Reading a minibinder interface with Listeria Antigen B

The starting design was a 93-residue minibinder whose three helices lay against Antigen B from Listeria, covering part of a helix, several strands and a loop.

Target sequence: MKSLSFMRVLEAVRTMLQEKGGLDISIVMRDQVEMPTTMIEMIDQEEEESQTAWKEKYRFAIHHYTNETDLAGVEKIDTLIQTGFTLPEGYKLIAVRHYGKQNLVKENTLIHAKTSFEVSICRELKVKI

Starting binder sequence: SKLKKSKNEKLIDEAYELLAGSDKTTDKKKMKAYKKFANKQEELVAAINEFFAKVKASGGKDSKEVEKAEEKAEEAFEEYMDSVKEAVEVSNQ

A model of the two together, with the target as the first chain:
């Protein structure tokens, strides 16, 4: 059984946020934003392979842009990601870790919040068909 | 627990800073690299959206069309990251 492609993990996270959060999640283009908007950015993928290690890490960032006071959308996203998401049969989400949070206030009210996440996924070796 | 930024994240953030400041550069090699990065970003977004559309159209079922779109999106991400690395490398000249 192969490791999941980053595209499949991205699709799973986006689907969870849309279904559980009612969020319209786009793919990041940092220089072209309508307000308010929430975007997901792919960062990297790290494989750990050995006879006993079958864990893979996927890193992404969530960007939230708003011209109003409300950062509740950022906190909602952080909470939702911690609840996990559905993976294809044979894969298990084993950890979600935050590894960065940035807020930038641009002139004349634009707020850009960025939260970076790492998800760890393993292949379920005990599951056979 | 909290992790430090990965190497890729640092490169991506730097590339975006370089792009945001690109109106100040007159170096043709730098301008070409920054434009390439912007173009690869657009291509990546389009490829990912095509993949999402194919997954939706398939009802979540695997198909040759979904697999092809997935492969194209993975290739687009690799090319995008190559352009990120190039932009940062050229900026150090």
């Amino acid at each position: 059984m192969k490791s999941l492609s980053f595209m499949r993990v991205l699709e799973a996270v986006r689907t969870m946020l849309q279904e559980k959060g009612g969020l319209d999640i786009s793919i990041v283009m940092r220089d072209q934003v309508e307000m308010p908007t929430t975007m997901i950015e792919m960062i990297d993928q790290e494989e750990e392979e050995s006879q006993t290690a079958w864990k893979e890490k996927y890193r992404f960032a969530i960007h939230h842009y708003t011209n109003e006071t409300d950062l509740a959308g950022v906190e909602k996203i952080d909470t939702l990601i911690q609840t996990g998401f559905t993976l294809p049969e044979g894969y298990k989400l084993i950890a979600v870790r935050h590894y960065g949070k940035q807020n930038l206030v641009k002139e004349n009210t634009l707020i850009h919040a960025k939260t970076s996440f790492e998800v760890s996924i393993c292949r379920e070796l005990k599951v056979k068909i | 627990s909290k992790l430090k930024k990965s190497k890729n994240e640092k490169l991506i953030d730097e590339a975006y800073e370089l792009l945001a400041g690109s109106d100040k550069t007159t170096d043709k090699k730098k301008m070409k690299a920054y434009k390439k990065f912007a173009n690869k970003q657009e291509e990546l977004v389009a490829a990912i959206n095509e993949f999402f559309a194919k997954v939706k159209a398939s009802g979540g079922k695997d198909s040759k069309e979904v697999e092809k779109a997935e492969e194209k999106a993975e290739e687009a991400f690799e090319e995008y990251m190559d352009s990120v690395k190039e932009a940062v490398e050229v900026s150090n000249q």

The binder's opening loop and first helix met the target's strands around I43, Y99 and K114. Its second helix ran from the target loop carrying I27 and M29 to the target helix carrying M7, L10 and E11, and its third helix reached the target's S5, F6, R8 and M42. Every structure and outcome here reflects how a predictive model saw the interface, and none was measured in a laboratory. Each variant was compared with the parent sequence, the best design up to that point, and its edits were kept only if it improved on that parent. Edits always name binder residues.

The first edit, S1T, replaced a serine at the binder's tip that hydrogen-bonded to the target's R97. The variant was neither a better nor a poorer predicted binder. Threonine only grazed R97, suggesting that this bond, at a presumably mobile chain end, contributed little.

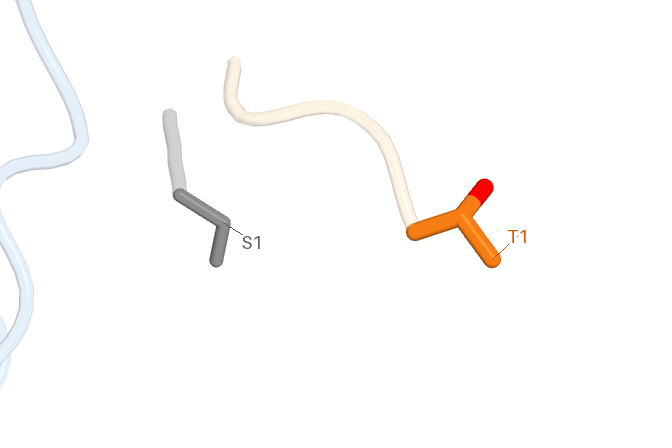
S1T, with the old binder laid onto the new pose, the old side chain gray and the new one orange; target residues, blue in the close-ups, are too distant to appear here. These views use one predicted model apiece and draw its polar contacts as dashes; some don't hold up in repeat predictions, and the text doesn't count them.

F52Y added a hydroxyl to a second-helix ring that rested against the target's L10, E11, R14 and I27. As a predicted binder, this variant was level with the parent sequence. Tyrosine kept the same neighbors, so the partly polar site seemed to accommodate the hydroxyl without rewarding it. Elsewhere, the binder's E74 lost its hydrogen bond to the target's S5.

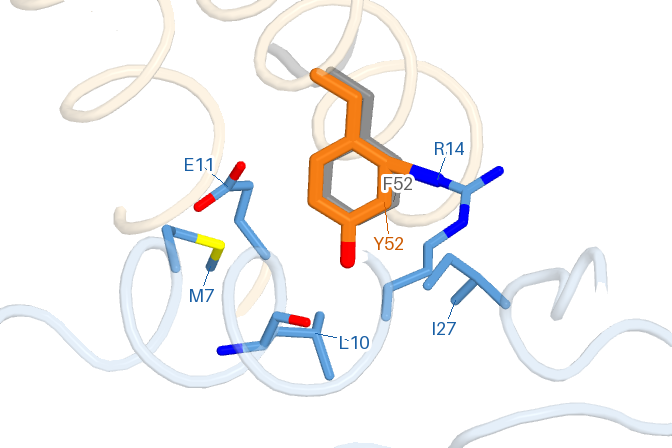
F52Y beside the target's M7, L10, E11, R14 and I27.

K2N changed an opening-loop lysine that had no consistent partner on the target. The result was a comparable predicted binder. Asparagine merely brushed the target's G100, so removing the positive charge probably disturbed nothing that held the complex together.

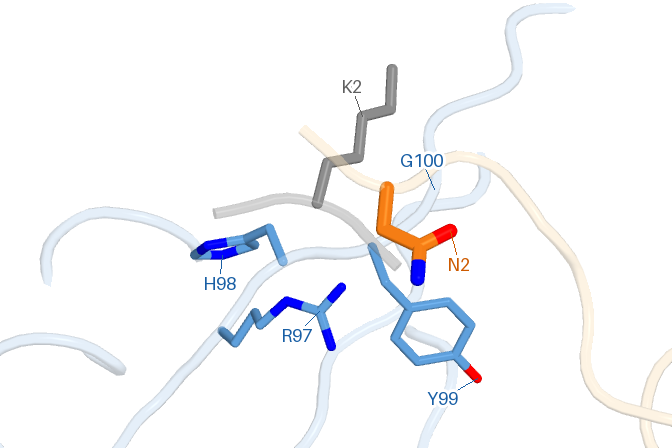
K2N near the target's R97, H98, Y99 and G100.

K5I was paired with F77M. The binder's K5 lay near the like charge of the target's K114, while F77, in the third helix, leaned on the target's F6 and M42. Together they gave no better a predicted binder, and no poorer. Isoleucine skimmed the target's Y99, and methionine kept the ring's partners while adding M7. The binder's L44 and I48 also reached the target's M42. That hydrophobic patch apparently accepted a flexible chain in place of a ring.

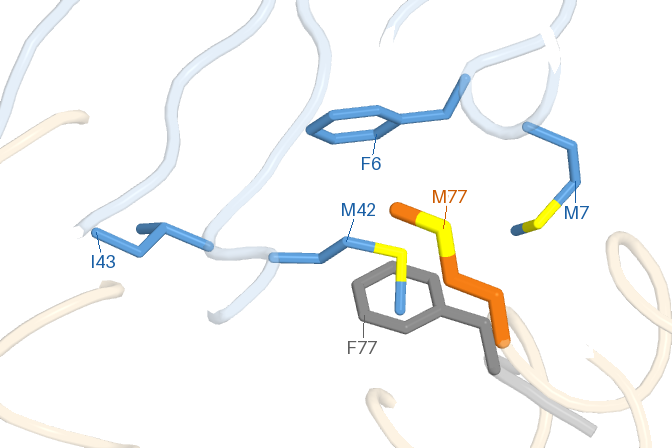
F77M with the target's F6, M7, M42 and I43.

The next variant combined K2P, at the unengaged loop lysine, with I12F, at a first-helix residue lying against the target's I43. It was an equivalent predicted binder. Proline lightly touched the target's Y99, and phenylalanine stayed on I43. The binder's Y16 and Q41 gained hydrogen bonds to the backbone of the target's R30, while E74 lost its bond to the target's S5. There seemed to be room for a larger hydrophobic group at position 12, with no evident benefit.

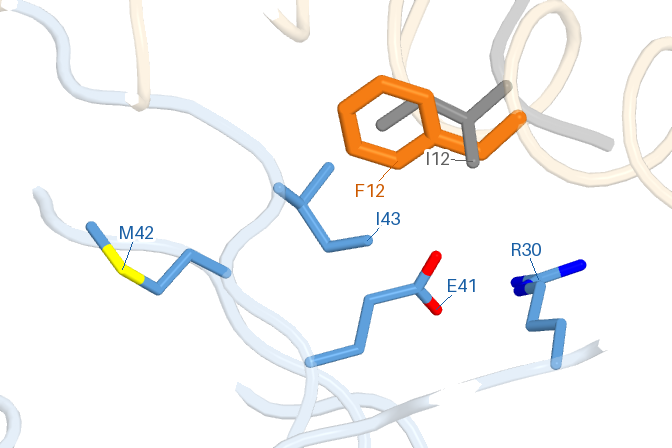
I12F with the target's R30, E41, M42 and I43.

E42Q removed the charge from a second-helix glutamate touching the target's M29, and came with F52Y, at the ring spanning the target's L10, E11, R14 and I27. This too was a predicted binder on a par with the parent sequence. Glutamine stayed against M29, a contact that needs no charge. Tyrosine now held only E11 and R14, although it had kept all the ring's partners when tried alone, a reminder that contacts can vary between similar models.

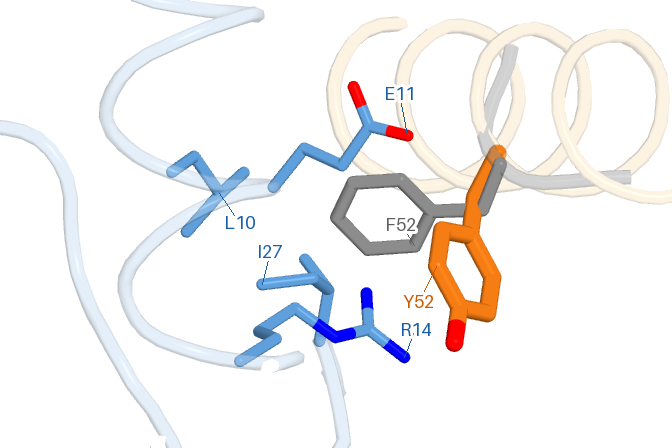
F52Y with the target's L10, E11, R14 and I27.

K5L and F77Y revisited the lysine near the target's K114 and the ring on the target's F6 and M42. The pair made neither a better nor a poorer predicted binder. Leucine just reached the target's Y99. Tyrosine retained the ring's contacts, added the target's M7 and hydrogen-bonded to the backbone of I43. A new hydrogen bond need not help, perhaps because both partners must give up water to form it.

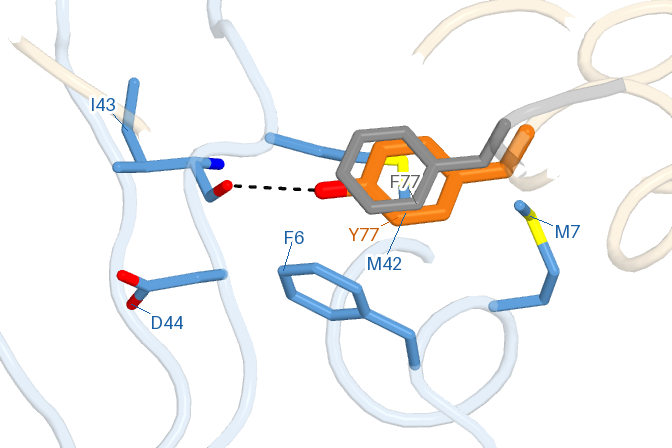
F77Y among the target's F6, M7, M42, I43 and D44.

With K2I, the loop lysine that lacked a partner became hydrophobic. The variant matched the parent sequence as a predicted binder. Isoleucine found no lasting contact either. Asparagine, proline and isoleucine had all been tolerated here, as expected of a position largely outside the interface.

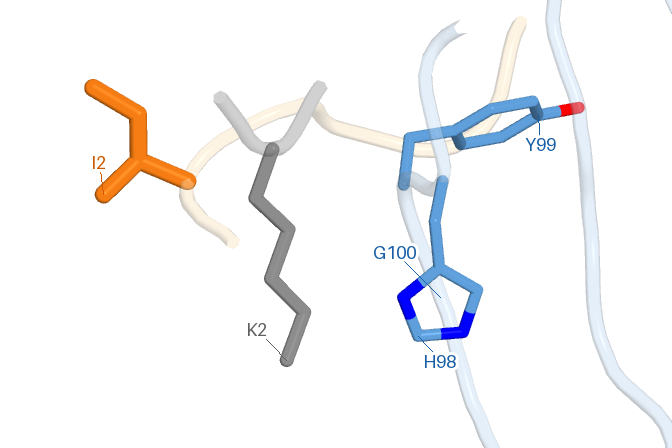
K2I near the target's H98, Y99 and G100.

Y16E exchanged a first-helix tyrosine lying against the target's R30 for an acid. The outcome was a similar predicted binder. Glutamate made only glancing contact with R30 and formed no salt bridge, while the binder's D13 now sat near the target's acidic E41. The ring appeared dispensable, and placing an acid near an arginine did not ensure that they paired.

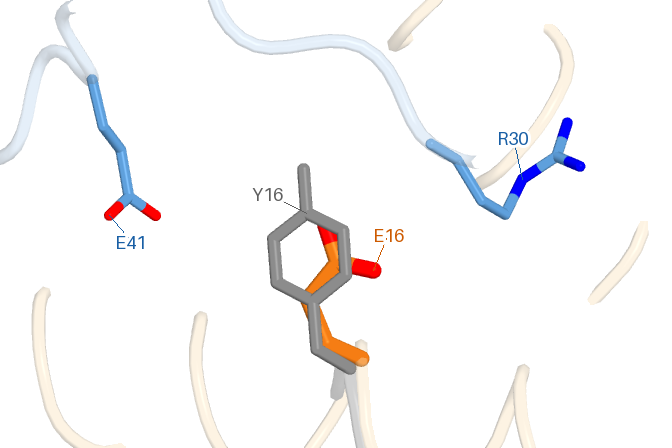
Y16E with the target's R30 and E41.

E9K and E74K reversed two charges. In the first helix, E9 lay against the target's I43 and Y99, hydrogen-bonded to Y99 and S116, and formed a salt bridge with K114. In the third, E74 hydrogen-bonded to the target's S5. This variant was a far poorer predicted binder. K9 kept only the I43 contact, K74 hardly reached the target's S5 and M7, and the binder's L3 left Y99. Lysine cannot accept hydrogen bonds as a carboxylate does, and would be repelled by K114. Position 9 was the likelier cause, since the bond from E74 had vanished harmlessly before, but neither edit was tested alone.

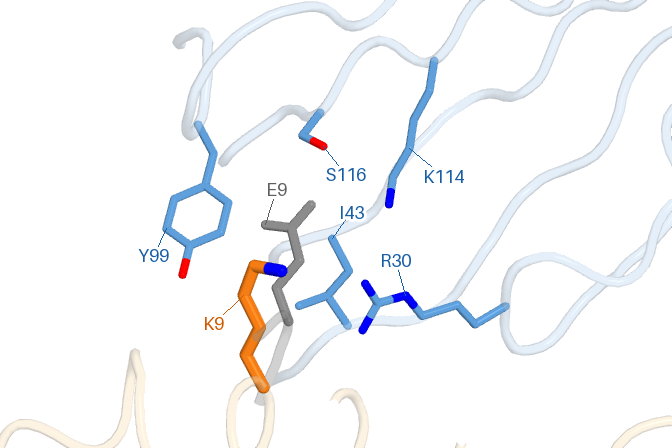
E9K with the target's R30, I43, Y99, K114 and S116.

K2N returned at the free loop position, now with I12L at the residue touching the target's I43. They produced an essentially unchanged predicted binder. Asparagine brushed the target's Y99, and leucine maintained the I43 contact. Together with the phenylalanine result, this suggested that position 12 was not selective about the shape of its hydrophobic group.

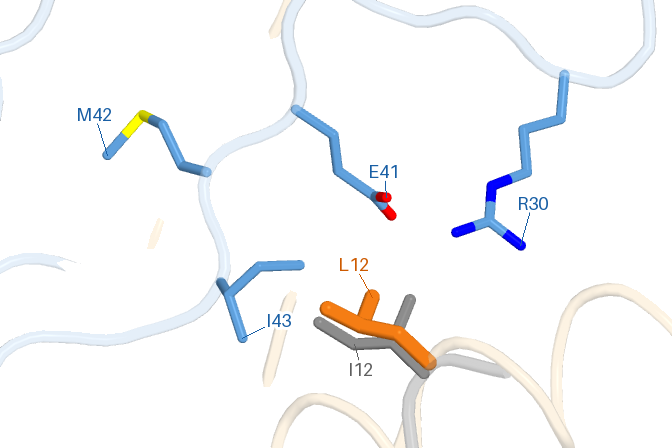
I12L with the target's R30, E41, M42 and I43.

S6W and Y80W introduced two bulky rings. The opening-loop S6 had hydrogen-bonded to the target's D44, and the third-helix Y80 had scarcely touched the target's E41. The variant was no better or poorer a predicted binder. W6 spread over the target's I43, R59 and Y99, while W80 only skimmed M42. The bond to D44 disappeared, as did one from the binder's N8 to the backbone of I43, and the binder's K5 moved from beside K114 to beside the equally positive R59. Gains and losses may have offset each other.

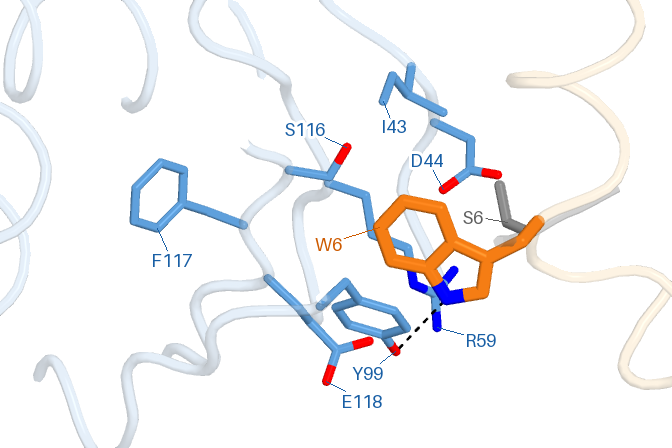
S6W with the target's I43, D44, R59, Y99, S116, F117 and E118.

E9Q and D13S neutralized two first-helix acids. E9 had held the target's I43, Y99, S116 and K114, and D13 had formed salt bridges with the target's R30 and K114. A plainly poorer predicted binder resulted. Glutamine still lay against I43 and Y99 and bonded to S116, but lost the Y99 hydrogen bond and the salt bridge, and serine made no lasting contact. Because much of the packing survived, the missing negative charges were a likely explanation, though their separate shares remained unknown.

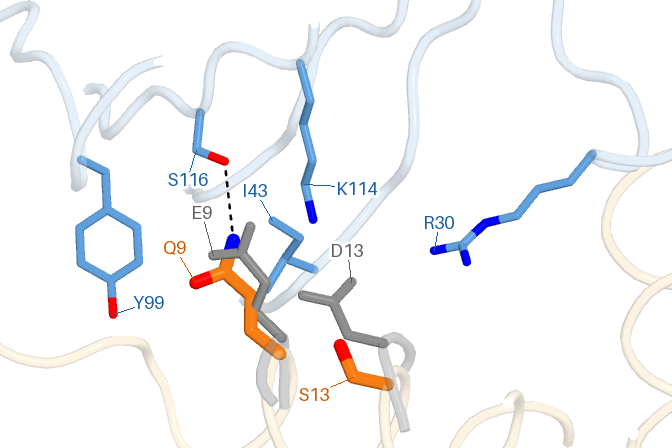
E9Q and D13S with the target's R30, I43, Y99, K114 and S116.

F52M and V55L altered neighboring turns of the second helix, where F52 met the target's L10, E11, R14 and I27, and V55 met E11. This variant was a better predicted binder and became the parent sequence. Methionine kept L10, E11 and R14 but released I27, leucine remained on E11, and the binder's F51 lost touch with E11. The contacts alone did not explain the gain. A flexible methionine and a longer, helix-favoring leucine may have fitted the target helix more comfortably, but the credit belonged to the pair.

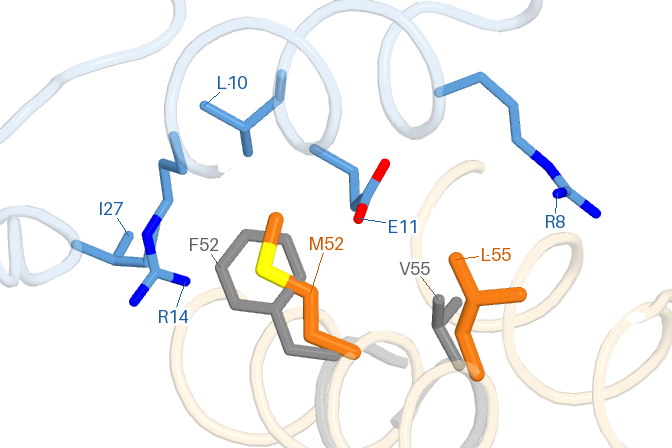
F52M and V55L with the target's R8, L10, E11, R14 and I27.

On this new parent sequence, L3D put an acid in place of an opening-loop leucine that rested on the target's R97 and Y99. As a predicted binder it was about equal to its parent. Aspartate held neither residue, despite the positive charge on R97. The leucine's contacts therefore seemed peripheral, like those of the serine at the tip.

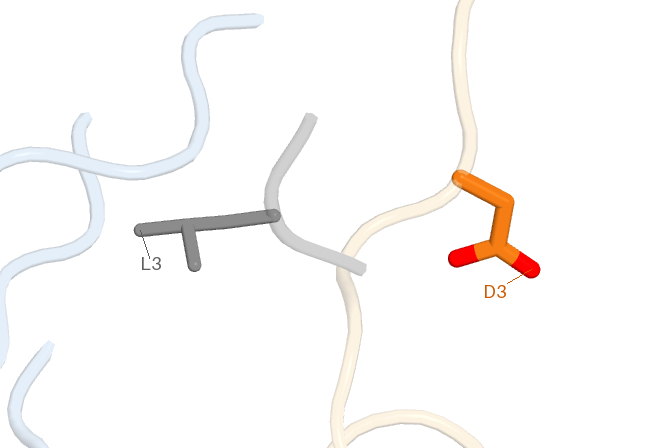
L3D, with the old binder laid onto the new pose and no target residue close enough to draw.

I48V shortened a second-helix side chain nestled among the target's M7, L10 and I27. The variant remained a comparable predicted binder. Valine kept M7 and I27 but no longer reached L10, and the binder's M52 lost the target's R14. Meanwhile the binder's E42 and E70 picked up the target's M29 and M7, respectively. The patch evidently tolerated a slightly smaller hydrophobic group.

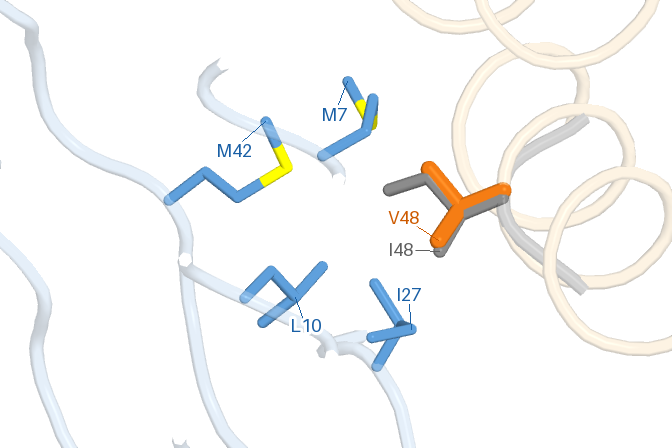
I48V with the target's M7, L10, I27 and M42.

E42R reversed the charge of a second-helix glutamate that, in the current parent sequence, no longer touched the target consistently. It yielded a better predicted binder and was carried forward with M52 and L55. Arginine lay against the target's M29. The binder's V45 gained the target's V28, and its N49 settled on I27 and hydrogen-bonded to that residue's backbone, although N8 lost its bond to the backbone of the target's I43. The long side chain may have helped seat the helix along this loop. Positive charge might also suit the target's nearby D31, but no salt bridge was seen. The earlier glutamine, tested in another background, had touched M29 without benefit, so that contact alone was probably insufficient.

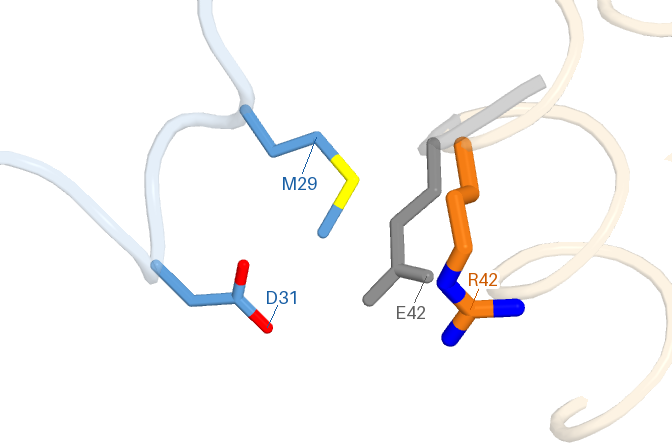
E42R with the target's M29 and D31.

Q41A and V45K changed the same stretch of helix, where Q41 touched the target's M29 and V45 lay against V28 and M29. The new variant was a poorer predicted binder than the parent sequence. Alanine lost contact, lysine shifted to the target's I27, and the binder's N49 lost both its packing and its hydrogen bond there. Shortening one side chain and charging the other probably spoiled the fit to this hydrophobic loop, although either edit could have dominated.

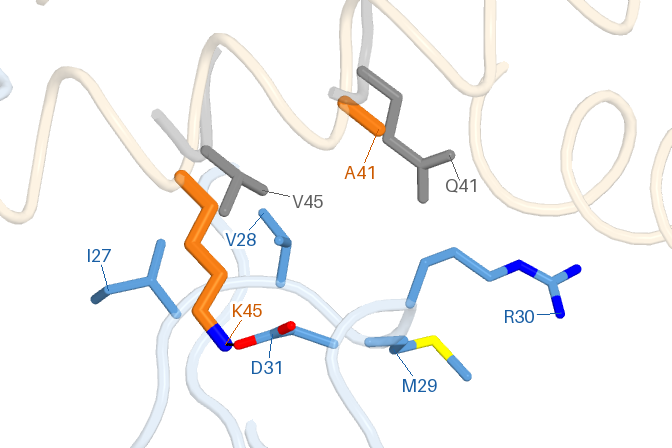
V45K and Q41A with the target's I27, V28, M29, R30 and D31.

M52I placed a branched side chain where methionine met the target's L10, E11 and R14. The edit left the design a similar predicted binder, so methionine stayed. Isoleucine kept E11 and R14 but lost L10, and the binder's L55 drew away from E11. The earlier gain thus did not seem to require methionine specifically.

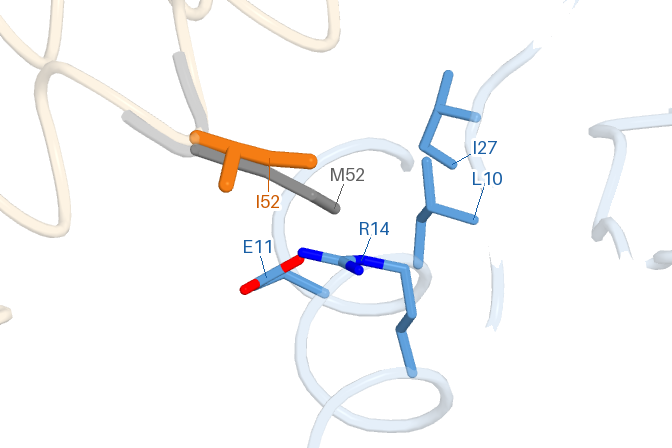
M52I with the target's L10, E11, R14 and I27.

The best design overall carried E42R, F52M and V55L, all in the second helix. It was a far better predicted binder than the starting design, and its interface was modelled with confidence.

Final binder sequence: SKLKKSKNEKLIDEAYELLAGSDKTTDKKKMKAYKKFANKQRELVAAINEFMAKLKASGGKDSKEVEKAEEKAEEAFEEYMDSVKEAVEVSNQ

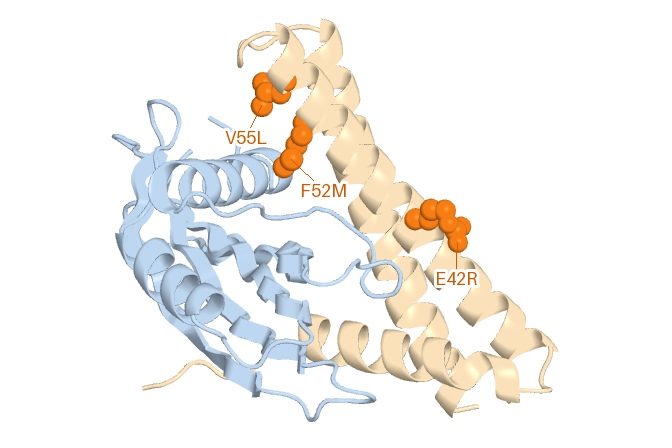
The final complex, with the target pale blue, the binder pale orange and the side chains that differ from the start shown as orange spheres.

Taken together, the predictions favored acids at binder positions 9 and 13, facing the target's K114 and R30, with E9 also bonding to Y99 and S116. Along the target's I27 to M29 loop they favored arginine at 42, with Q41, a hydrophobic V45 and the backbone bond from N49 preserved. Against the target helix they favored nonaromatic hydrophobic side chains at 52 and 55, leucine at 55 together with methionine or isoleucine at 52. Positions 12, 48 and 77 supplied hydrophobic packing with some freedom of shape, while the first few loop residues mattered little. Extra bulk or an added hydrogen bond brought no predicted gain by itself. The changes to avoid, each seen only in combination, were reversing the charges at 9 and 74, neutralizing 9 and 13, and trimming 41 while placing lysine at 45.